# Side-chain replacements in a nanobody designed against a GyrI-like protein

The target is a GyrI-like small molecule binding domain-containing protein from Streptomyces.

Target sequence: MRYRIVEKEEFRVVGRKARVPLVHEGGNPAIAGFVRGIGPETLGRITALSDQGPAGIVGVSDRLDPSRAEGTELDYHHGVVTCAEAPEDMDVLAVPAGI

Starting nanobody, numbered sequentially along the chain: QVQLQESGGGLVQAGGSLRLSCAASGSTDSIEVMGWYRQAPGKEREFVAGIYSDGDTDYADSVKGRFTISRDNDTVYLQMNSLKPEDTAVYYCAAFVYDEDDEYRIIAYWGQGTQVTVSS

Backbone model:
Amino acid sequence: MRYRIVEKEEFRVVGRKARVPLVHEGGNPAIAGFVRGIGPETLGRITALSDQGPAGIVGVSDRLDPSRAEGTELDYHHGVVTCAEAPEDMDVLAVPAGI
Amino acid sequence: QVQLQESGGGLVQAGGSLRLSCAASGSTDSIEVMGWYRQAPGKEREFVAGIYSDGDTDYADSVKGRFTISRDNDTVYLQMNSLKPEDTAVYYCAAFVYDEDDEYRIIAYWGQGTQVTVSS
Repeated sequence: MRYRIVEKEEFRVVGRKARVPLVHEGGNPAIAGFVRGIGPETLGRITALSDQGPAGIVGVSDRLDPSRAEGTELDYHHGVVTCAEAPEDMDVLAVPAGI
Repeated sequence: QVQLQESGGGLVQAGGSLRLSCAASGSTDSIEVMGWYRQAPGKEREFVAGIYSDGDTDYADSVKGRFTISRDNDTVYLQMNSLKPEDTAVYYCAAFVYDEDDEYRIIAYWGQGTQVTVSS
């Protein structure tokens, strides 16, 4: 029986993150404020890194409280899916291949 | 889908002025931010000026006091005064579209660029 080991490609979400409260219904004011504060200079830098699907900025939540209760905190990542090296001044969420 | 068309570039003497225009067309209702960026030969694209849908503006330090961004509906302008040779670059318009169904998703659209050349 023949097999080979194939290295899985690791994906990253690169951009900015904020610690925000979980909101079950409606918009999240903390996220809205955070996104507005990023500004057009940083928007241009982040969007230029996009090289994987889906294109453009996505929002990804991480480090949620196991209860998922309203008002518990999470890390909200506002960034692009990329394989590029992340700039030193940006936040990175590593997503293991094969999840 | 958003299409952007820049115009107004050209050759100008140092100390002169130019006005760039960027007309957005297509699905423009969700454009929250528009801006101008520039790229000189051998350099990375850099931010020049941006404008939010509510009229708030932001500028790179290198252009403050000389450049003014403004918006009229779906057209954004960059008034460039007191031009210097260092301002020579291709100027790109960008629009950042926020998804109506997922307010956290942002798609960037870019124009083809317009050349600005400032001679000394």

All structures and outcomes here are computed predictions, and none has been measured in the laboratory.

## Trial 1: Arg105→Leu and Ala108→Gly

In the binder's CDR3 loop, Arg105 hydrogen-bonds to the backbone of target Ala55, and Ala108 rests against target Thr47. If we introduce Arg105→Leu and Ala108→Gly, the prediction is much looser binding, with no reliable pose. Leucine cannot form a side-chain hydrogen bond and glycine has no methyl group to pack, so either replacement could be responsible.

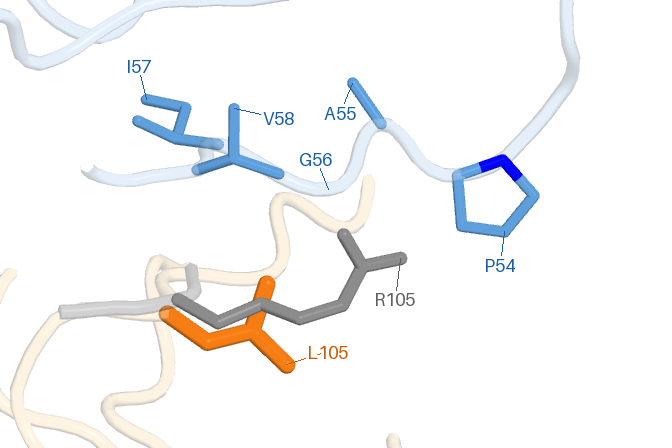
Arg105→Leu beside target Pro54 to Val58, with the old side chain gray, the new one orange and target residues blue. Only one of the repeated predictions is pictured each time, with dashes for its possible hydrogen bonds; a bond that most other predictions lack is treated as absent in the text.

## Trial 2: Gly50→Asp and Ile107→Leu

Binder Gly50, in CDR2, grazes target Pro40, while Ile107, in CDR3, lightly touches target Ala55 and Gly56. Against the best design so far, still the starting one, the Gly50→Asp and Ile107→Leu variant is predicted to bind far more weakly. Its placement is uncertain. A carboxylate may fit poorly beside the nonpolar proline, but the two effects cannot be separated.

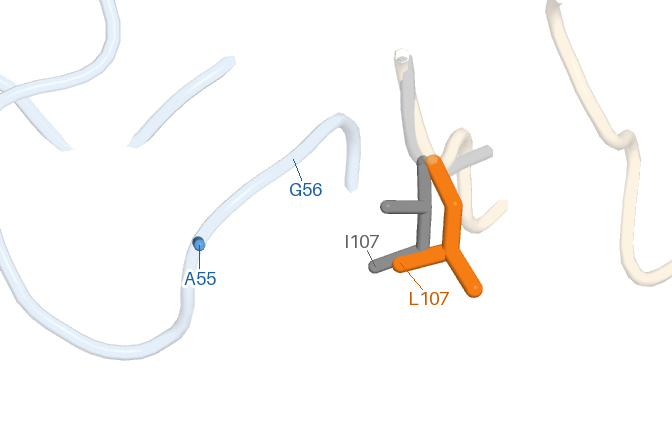
Ile107→Leu near target Alanine 55 and Gly56, with the variant overlaid on the earlier pose.

## Trial 3: Tyr104→Arg and Ala108→Leu

Binder Tyr104, in CDR3, packs against target Ile31 and Tyr76, and Ala108 meets target Thr47. Tyr104→Arg with Ala108→Leu is likely a major setback for predicted binding. No dependable complex emerges. Arginine brings charge to a largely hydrophobic patch and leucine adds bulk near the threonine, and either might disturb the loop.

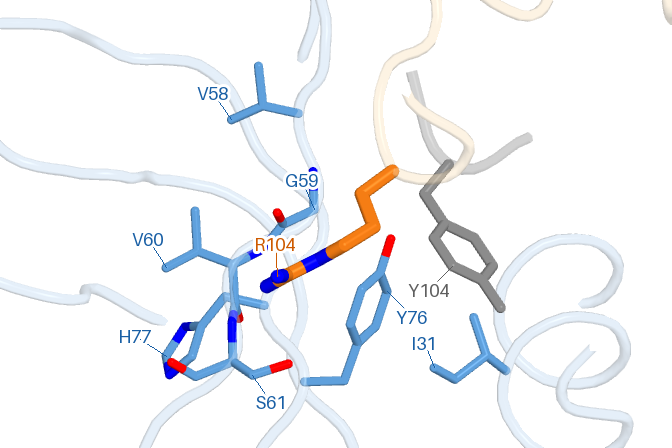
Tyr104→Arg near target Ile31, Val58 and Tyr76, superimposed on the earlier pose.

## Trial 4: Tyr104→Gln and Ile106→Tyr

Binder Tyr104 lies on target Ile31 and Tyr76. Nearby, Ile106 forms a backbone-to-backbone hydrogen bond with target Ile57 and packs against that residue and His78. Tyr104→Gln and Ile106→Tyr on the binder send predicted binding sharply down. The pose is unresolved, possibly because one site loses an aromatic ring while the other gains a ring too large for it.

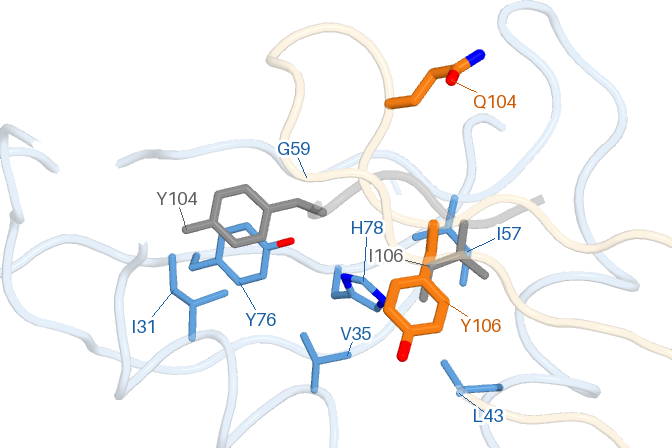
Tyr104→Gln and Ile106→Tyr among target Ile31, Ile57, Tyr76 and His78.

## Trial 5: Arg105→Gln

Binder Arg105, the hydrogen-bond partner of the target's Ala55 backbone, is replaced alone. If we introduce Arg105→Gln, we expect far looser binding, and the nanobody has no well-defined position. Glutamine can still donate hydrogen bonds, which suggests that arginine's length or positive charge matters here.

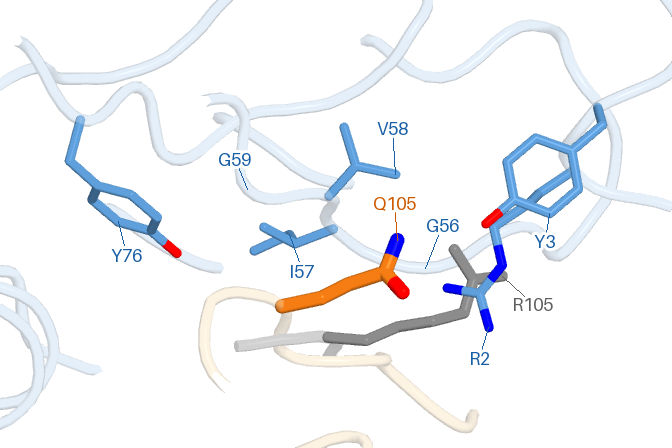
Arg105→Gln near target Gly56, Ile57, Val58 and Tyr76.

## Trial 6: Ile106→Val

Binder Ile106 pairs its backbone with target Ile57 and lays its side chain against Ile57 and His78. Compared with the best design so far, the Ile106→Val variant is predicted to bind more tightly, and it is carried forward.

Valine keeps the backbone bond and the packing on Ile57, but not the His78 contact. Binder Tyr104 gains contact with target Ala32 and Val35, and binder Glu32 forms a salt bridge with target Arg36. The smaller side chain, still β-branched and suited to strand pairing, may let the loop settle closer.

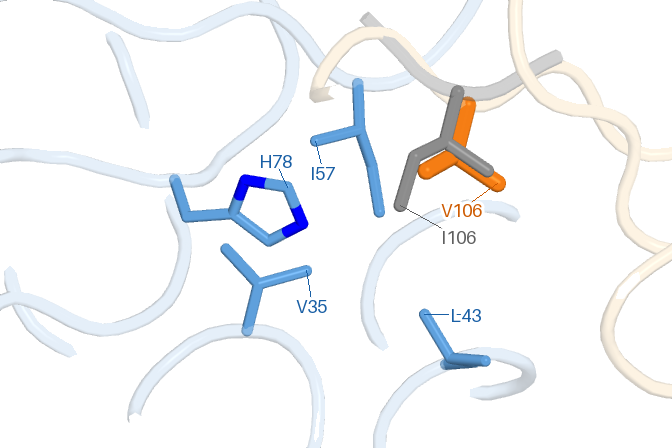
Ile106→Val among target Val35, Leu43, Ile57 and His78.

## Trial 7: Asp54→Glu and Phe96→Leu

Binder Asp54, in CDR2, forms a salt bridge with target Arg36. Phe96, in CDR3, covers Leu43, Gly44 and Thr47 on a target helix. Asp54→Glu with Phe96→Leu is likely a severe setback for modelled binding, leaving no trustworthy pose. Although charge and hydrophobicity are preserved, the longer acid or the loss of the flat ring may spoil the fit.

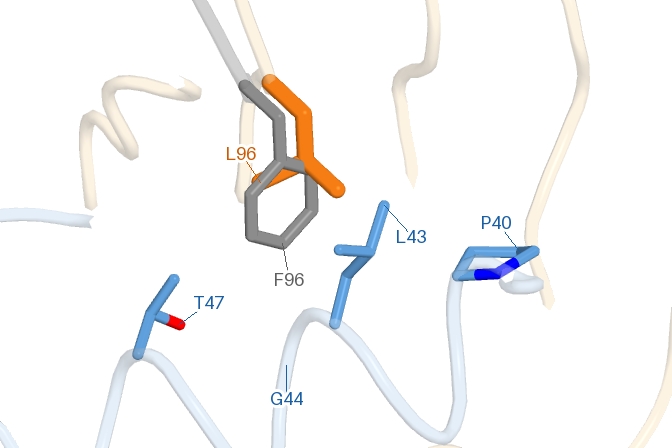
Phe96→Leu facing target Pro40, Leu43, Gly44 and Thr47.

## Trial 8: Asp58→Glu

Binder Asp58, in CDR2, sits against target Pro40. Asp58→Glu on the binder leaves predicted binding about flat, and it is not kept.

Glutamate still touches Pro40, and binder Trp110 now reaches target Gly44. The binder loses its Val33 contact with target Leu43, its Asp54 salt bridge to Arg36 and its Arg105 bond to Ala55. Either acid seems acceptable here, and those lost contacts may not be individually essential.

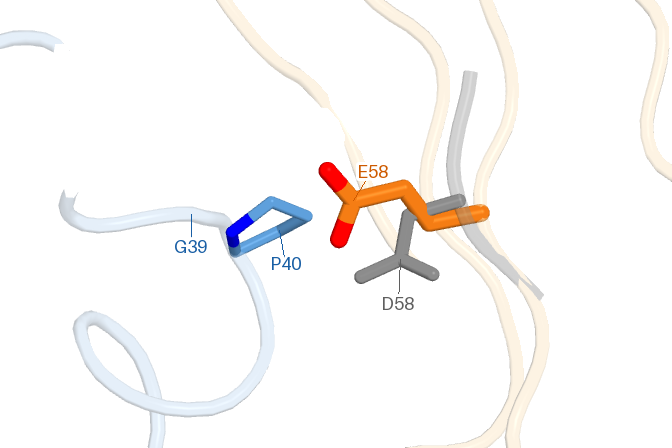
Asp58→Glu beside target Gly39 and Pro40.

## Trial 9: Phe96→Trp and Arg105→Leu

Binder Phe96 lies over target Leu43, Gly44 and Thr47, and Arg105 bonds to the target backbone at Ala55. If we introduce Phe96→Trp and Arg105→Leu, the model gives much looser binding and no credible arrangement. Losing the arginine may be enough, as trial 5 suggests, so tryptophan's own effect remains unknown.

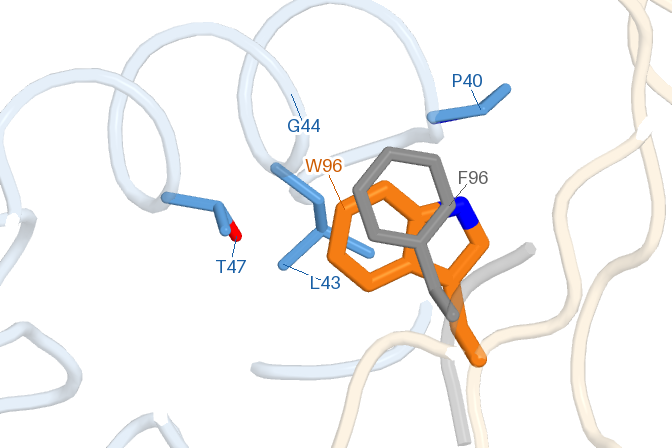
Phe96→Trp next to target Pro40, Leu43, Gly44 and Thr47.

## Trial 10: Arg105→Tyr and Val106→Ile

Binder Arg105 and Val106 hydrogen-bond to the target backbone at Ala55 and Ile57, respectively, and valine also packs on Ile57. Relative to the best design so far, the Arg105→Tyr and Val106→Ile variant is predicted to bind far more weakly. It cannot be placed with confidence. The pair removes the arginine and reverses the replacement from trial 6, so both may contribute.

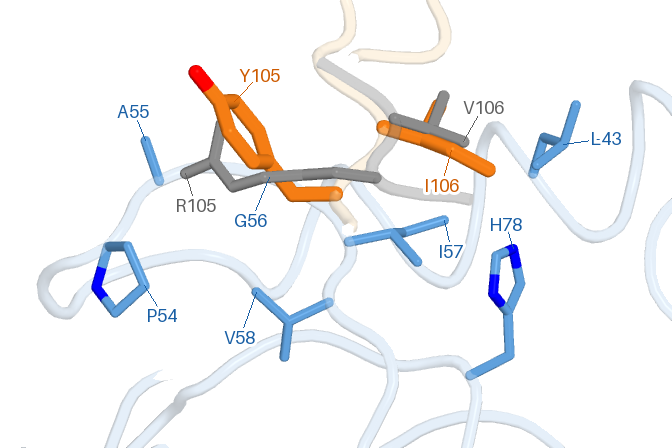
Arg105→Tyr and Val106→Ile near target Ala55, Ile57 and His78, laid over the earlier pose.

## Trial 11: Tyr52→Trp and Asp58→Glu

In CDR2, binder Tyr52 packs against target Arg36 and Pro40, and Asp58 also touches Pro40. Tyr52→Trp with Asp58→Glu is likely an improvement in predicted binding, and both replacements are carried forward.

Tryptophan keeps tyrosine's contacts and extends over target Ile38 and Gly39. Glu58 stays on Pro40, close to the like charge of target Glu41, while binder Glu32 loses its salt bridge to Arg36. Because Asp58→Glu alone makes little difference, the broader ring probably supplies the gain, although it may depend on the pairing.

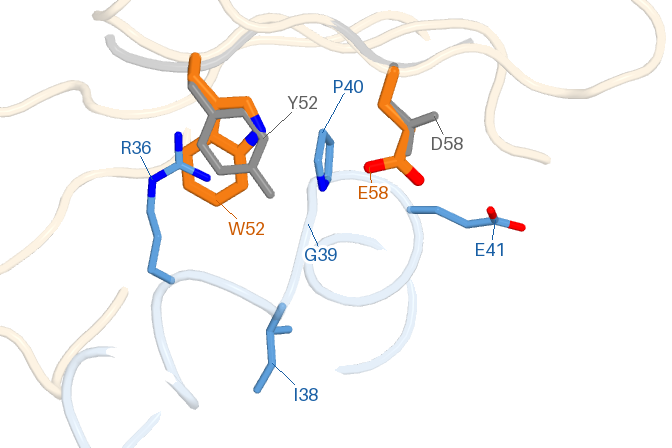
Tyr52→Trp and Asp58→Glu along target Arg36, Ile38, Gly39, Pro40 and Glu41.

## Trial 12: Val33→Leu and Arg105→Tyr

Binder Val33, in CDR1, touches target Pro40 and Leu43, and Arg105 bonds to the backbone of target Ala55. Val33→Leu and Arg105→Tyr on the binder bring predicted binding down.

The pose shifts, and Leu33 retains only Pro40. Tyr105 pairs its backbone with target Ile57 and packs on Tyr76 and His78, while binder Ala108 pairs with Ala55. In CDR2, Trp52 leaves target Gly39 and Pro40, and Asp54 loses its salt bridge. The new CDR3 arrangement apparently comes at the expense of CDR2.

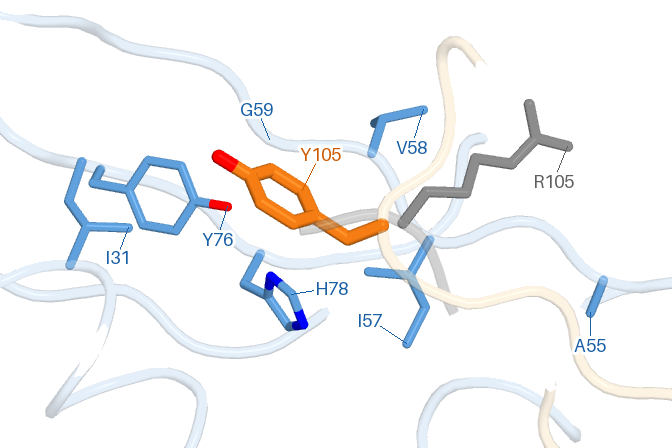
Arg105→Tyr among target Ala55, Ile57, Tyr76 and His78.

## Trial 13: Trp52→Asp and Tyr98→Val

Binder Trp52 spans target Arg36, Ile38, Gly39 and Pro40, whereas Tyr98, in CDR3, only brushes target Val35, Ile38 and Leu43. If we introduce Trp52→Asp and Tyr98→Val, we expect much looser binding. No convincing pose remains. Aspartate could in principle attract Arg36, but it cannot cover the surface that tryptophan does. The loss of Tyr98 may also contribute.

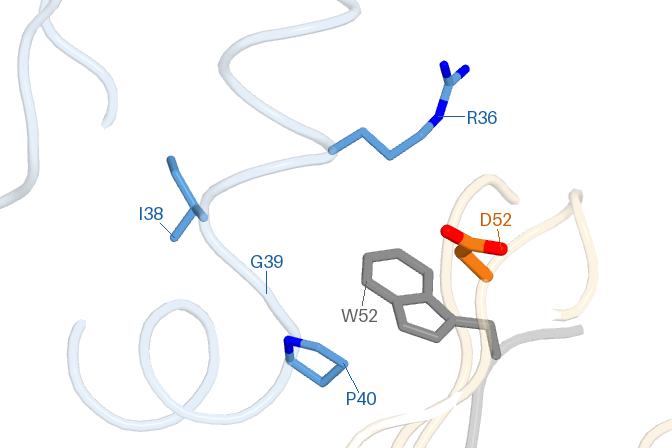
Trp52→Asp facing target Arg36, Ile38, Gly39 and Pro40.

## Trial 14: Tyr104→Trp

Binder Tyr104 packs against target Ile31, Val35 and Tyr76. The Tyr104→Trp variant and the best design so far are predicted to bind about equally, so tyrosine stays.

Tryptophan keeps Ile31 and Tyr76 but loses Val35. Binder Arg105 gains a hydrogen bond to the backbone of target Ile57 and touches Val58. The patch appears to accept either aromatic ring, with no net benefit from the larger one.

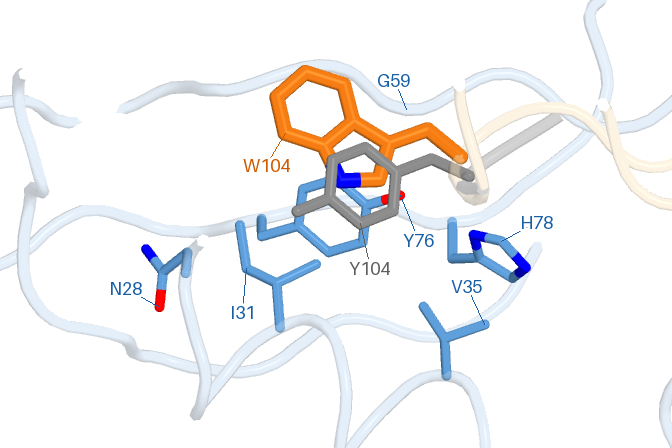
Tyr104→Trp among target Ile31, Val35, Tyr76 and His78.

## Trial 15: Tyr104→Asn and Arg105→Leu

Binder Tyr104 covers target Ile31, Val35 and Tyr76, next to the bond from Arg105 to target Ala55. Tyr104→Asn with Arg105→Leu is likely a setback for computed binding.

Asn104 touches and hydrogen-bonds to Tyr76 but leaves Ile31 and Val35, and Leu105 only skims target Ile57 and Val58. Binder Asp54 and Asp56 lose their salt bridges to target Arg36, although Glu32 gains one, and Phe96 leaves target Gly44. The new polar contacts seemingly cannot offset these losses.

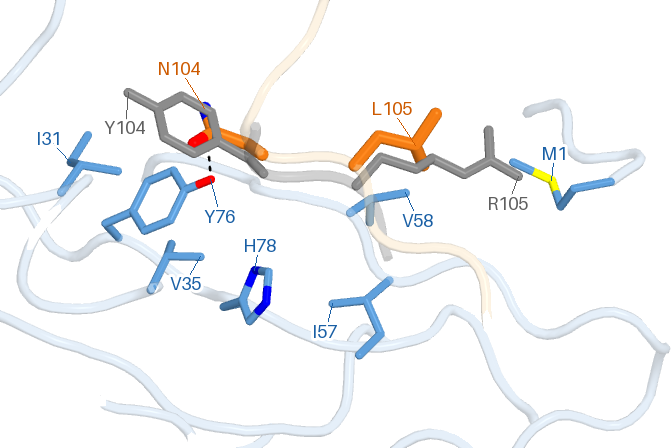
Tyr104→Asn and Arg105→Leu near target Ile31, Val35, Ile57, Val58 and Tyr76.

## Trial 16: Gly50→Leu and Tyr104→Leu

Binder Gly50 has marginal contact with target Pro40, and Tyr104 rests on target Ile31, Val35 and Tyr76. Gly50→Leu and Tyr104→Leu on the binder drive predicted binding far down, with no settled pose. Together with trial 2, this suggests little room at position 50, but the missing ring at 104 could equally be the cause.

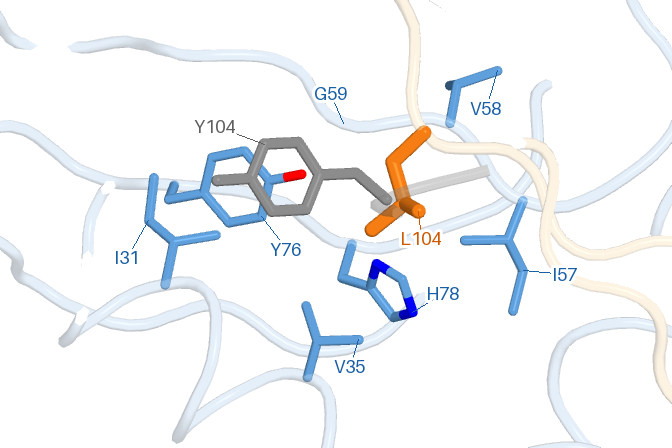
Tyr104→Leu near target Ile31, Val35 and Tyr76, aligned onto the earlier pose.

## Trial 17: Glu32→Tyr and Ala108→Asp

Binder Glu32, in CDR1, has no stable target contact at this stage, and Ala108 packs against target Thr47. If we introduce Glu32→Tyr and Ala108→Asp, the prediction is tighter binding, and both are carried forward.

Tyr32 lightly touches target Val35 and Leu43, and Asp108 remains on Thr47. Binder Trp52 and Glu58 gain hydrogen bonds to the target backbone at Arg36 and Glu41, respectively. Binder Val33 loses target Leu43, and Phe96 loses Gly44 and Thr47. Better seating of CDR2 may underlie the gain, but the contacts do not show which replacement produces it.

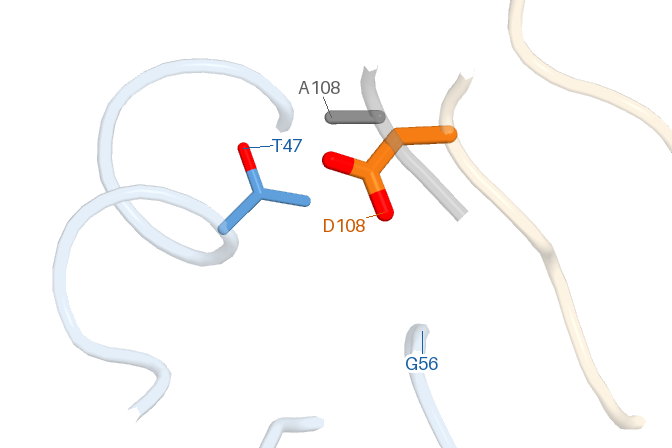
Ala108→Asp beside target Thr47 and Gly56.

## Trial 18: Trp52→Phe

Binder Trp52 hydrogen-bonds to the backbone of target Arg36 and packs on Arg36, Gly39 and Pro40. Set against the best design so far, the Trp52→Phe variant is predicted to bind more weakly.

Phenylalanine keeps Gly39 and Pro40 but loses Arg36. The salt bridges from binder Asp54 and Asp56 disappear, as does the bond from Glu58 to target Glu41. Unlike tryptophan and tyrosine, phenylalanine has no side-chain hydrogen-bond donor, which, with its smaller size, may leave CDR2 less securely positioned.

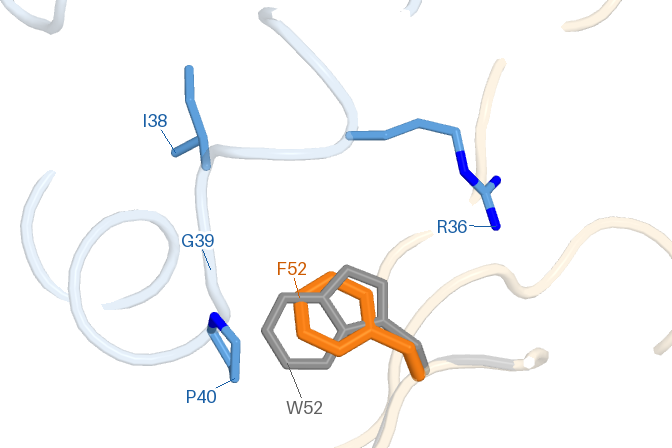
Trp52→Phe against target Arg36, Ile38, Gly39 and Pro40.

## The resulting design

The best design overall comes from trial 17 and carries Glu32→Tyr, Tyr52→Trp, Asp58→Glu, Ile106→Val and Ala108→Asp. It is predicted to bind far better than the starting nanobody, with a confidently modelled interface.

Final sequence: QVQLQESGGGLVQAGGSLRLSCAASGSTDSIYVMGWYRQAPGKEREFVAGIWSDGDTEYADSVKGRFTISRDNDTVYLQMNSLKPEDTAVYYCAAFVYDEDDEYRVIDYWGQGTQVTVSS

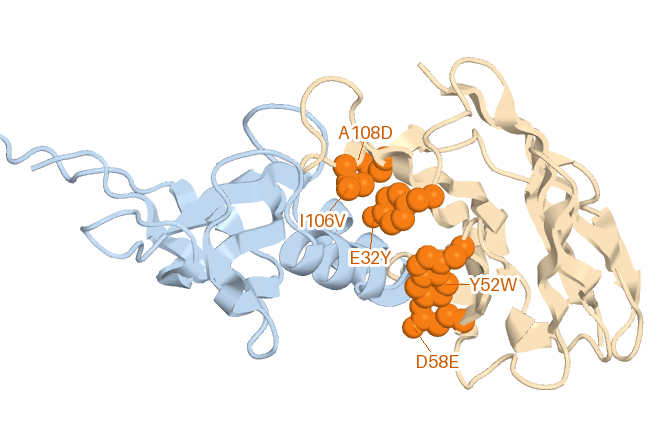
The whole final complex, with the target pale blue, the binder pale orange and side chains that differ from the start as orange spheres.

## What the predictions favor against this target

Along target Arg36 to Glu41, the predictions favor a broad aromatic residue with a hydrogen-bond donor at binder position 52, preferably tryptophan. Binder Asp54 and Asp56 pair with the charge of Arg36. Target Pro40 is surrounded by binder Val33, Trp52, Glu58 and framework Phe47, while framework Tyr37 bonds to its backbone. Binder Phe96 covers target Leu43 nearby.

At the target's Ile57 strand, the predictions favor a compact β-branched valine at binder position 106, which pairs backbones with Ile57 and, in the final model, also touches His78. They favor arginine at 105, reaching the Ala55 backbone, and tyrosine or tryptophan at 104, against Ile31. Tyr32 and Asp108 are supported only as a pair.

The clearest replacements to avoid are Arg105→Gln and Trp52→Phe, each of which lowers predicted binding alone. Every other variant lacking Arg105 also fares worse. So do those with a nonaromatic residue at 104, a side chain at 50 or a replacement of Phe96, although these always accompany another change and are less certain warnings.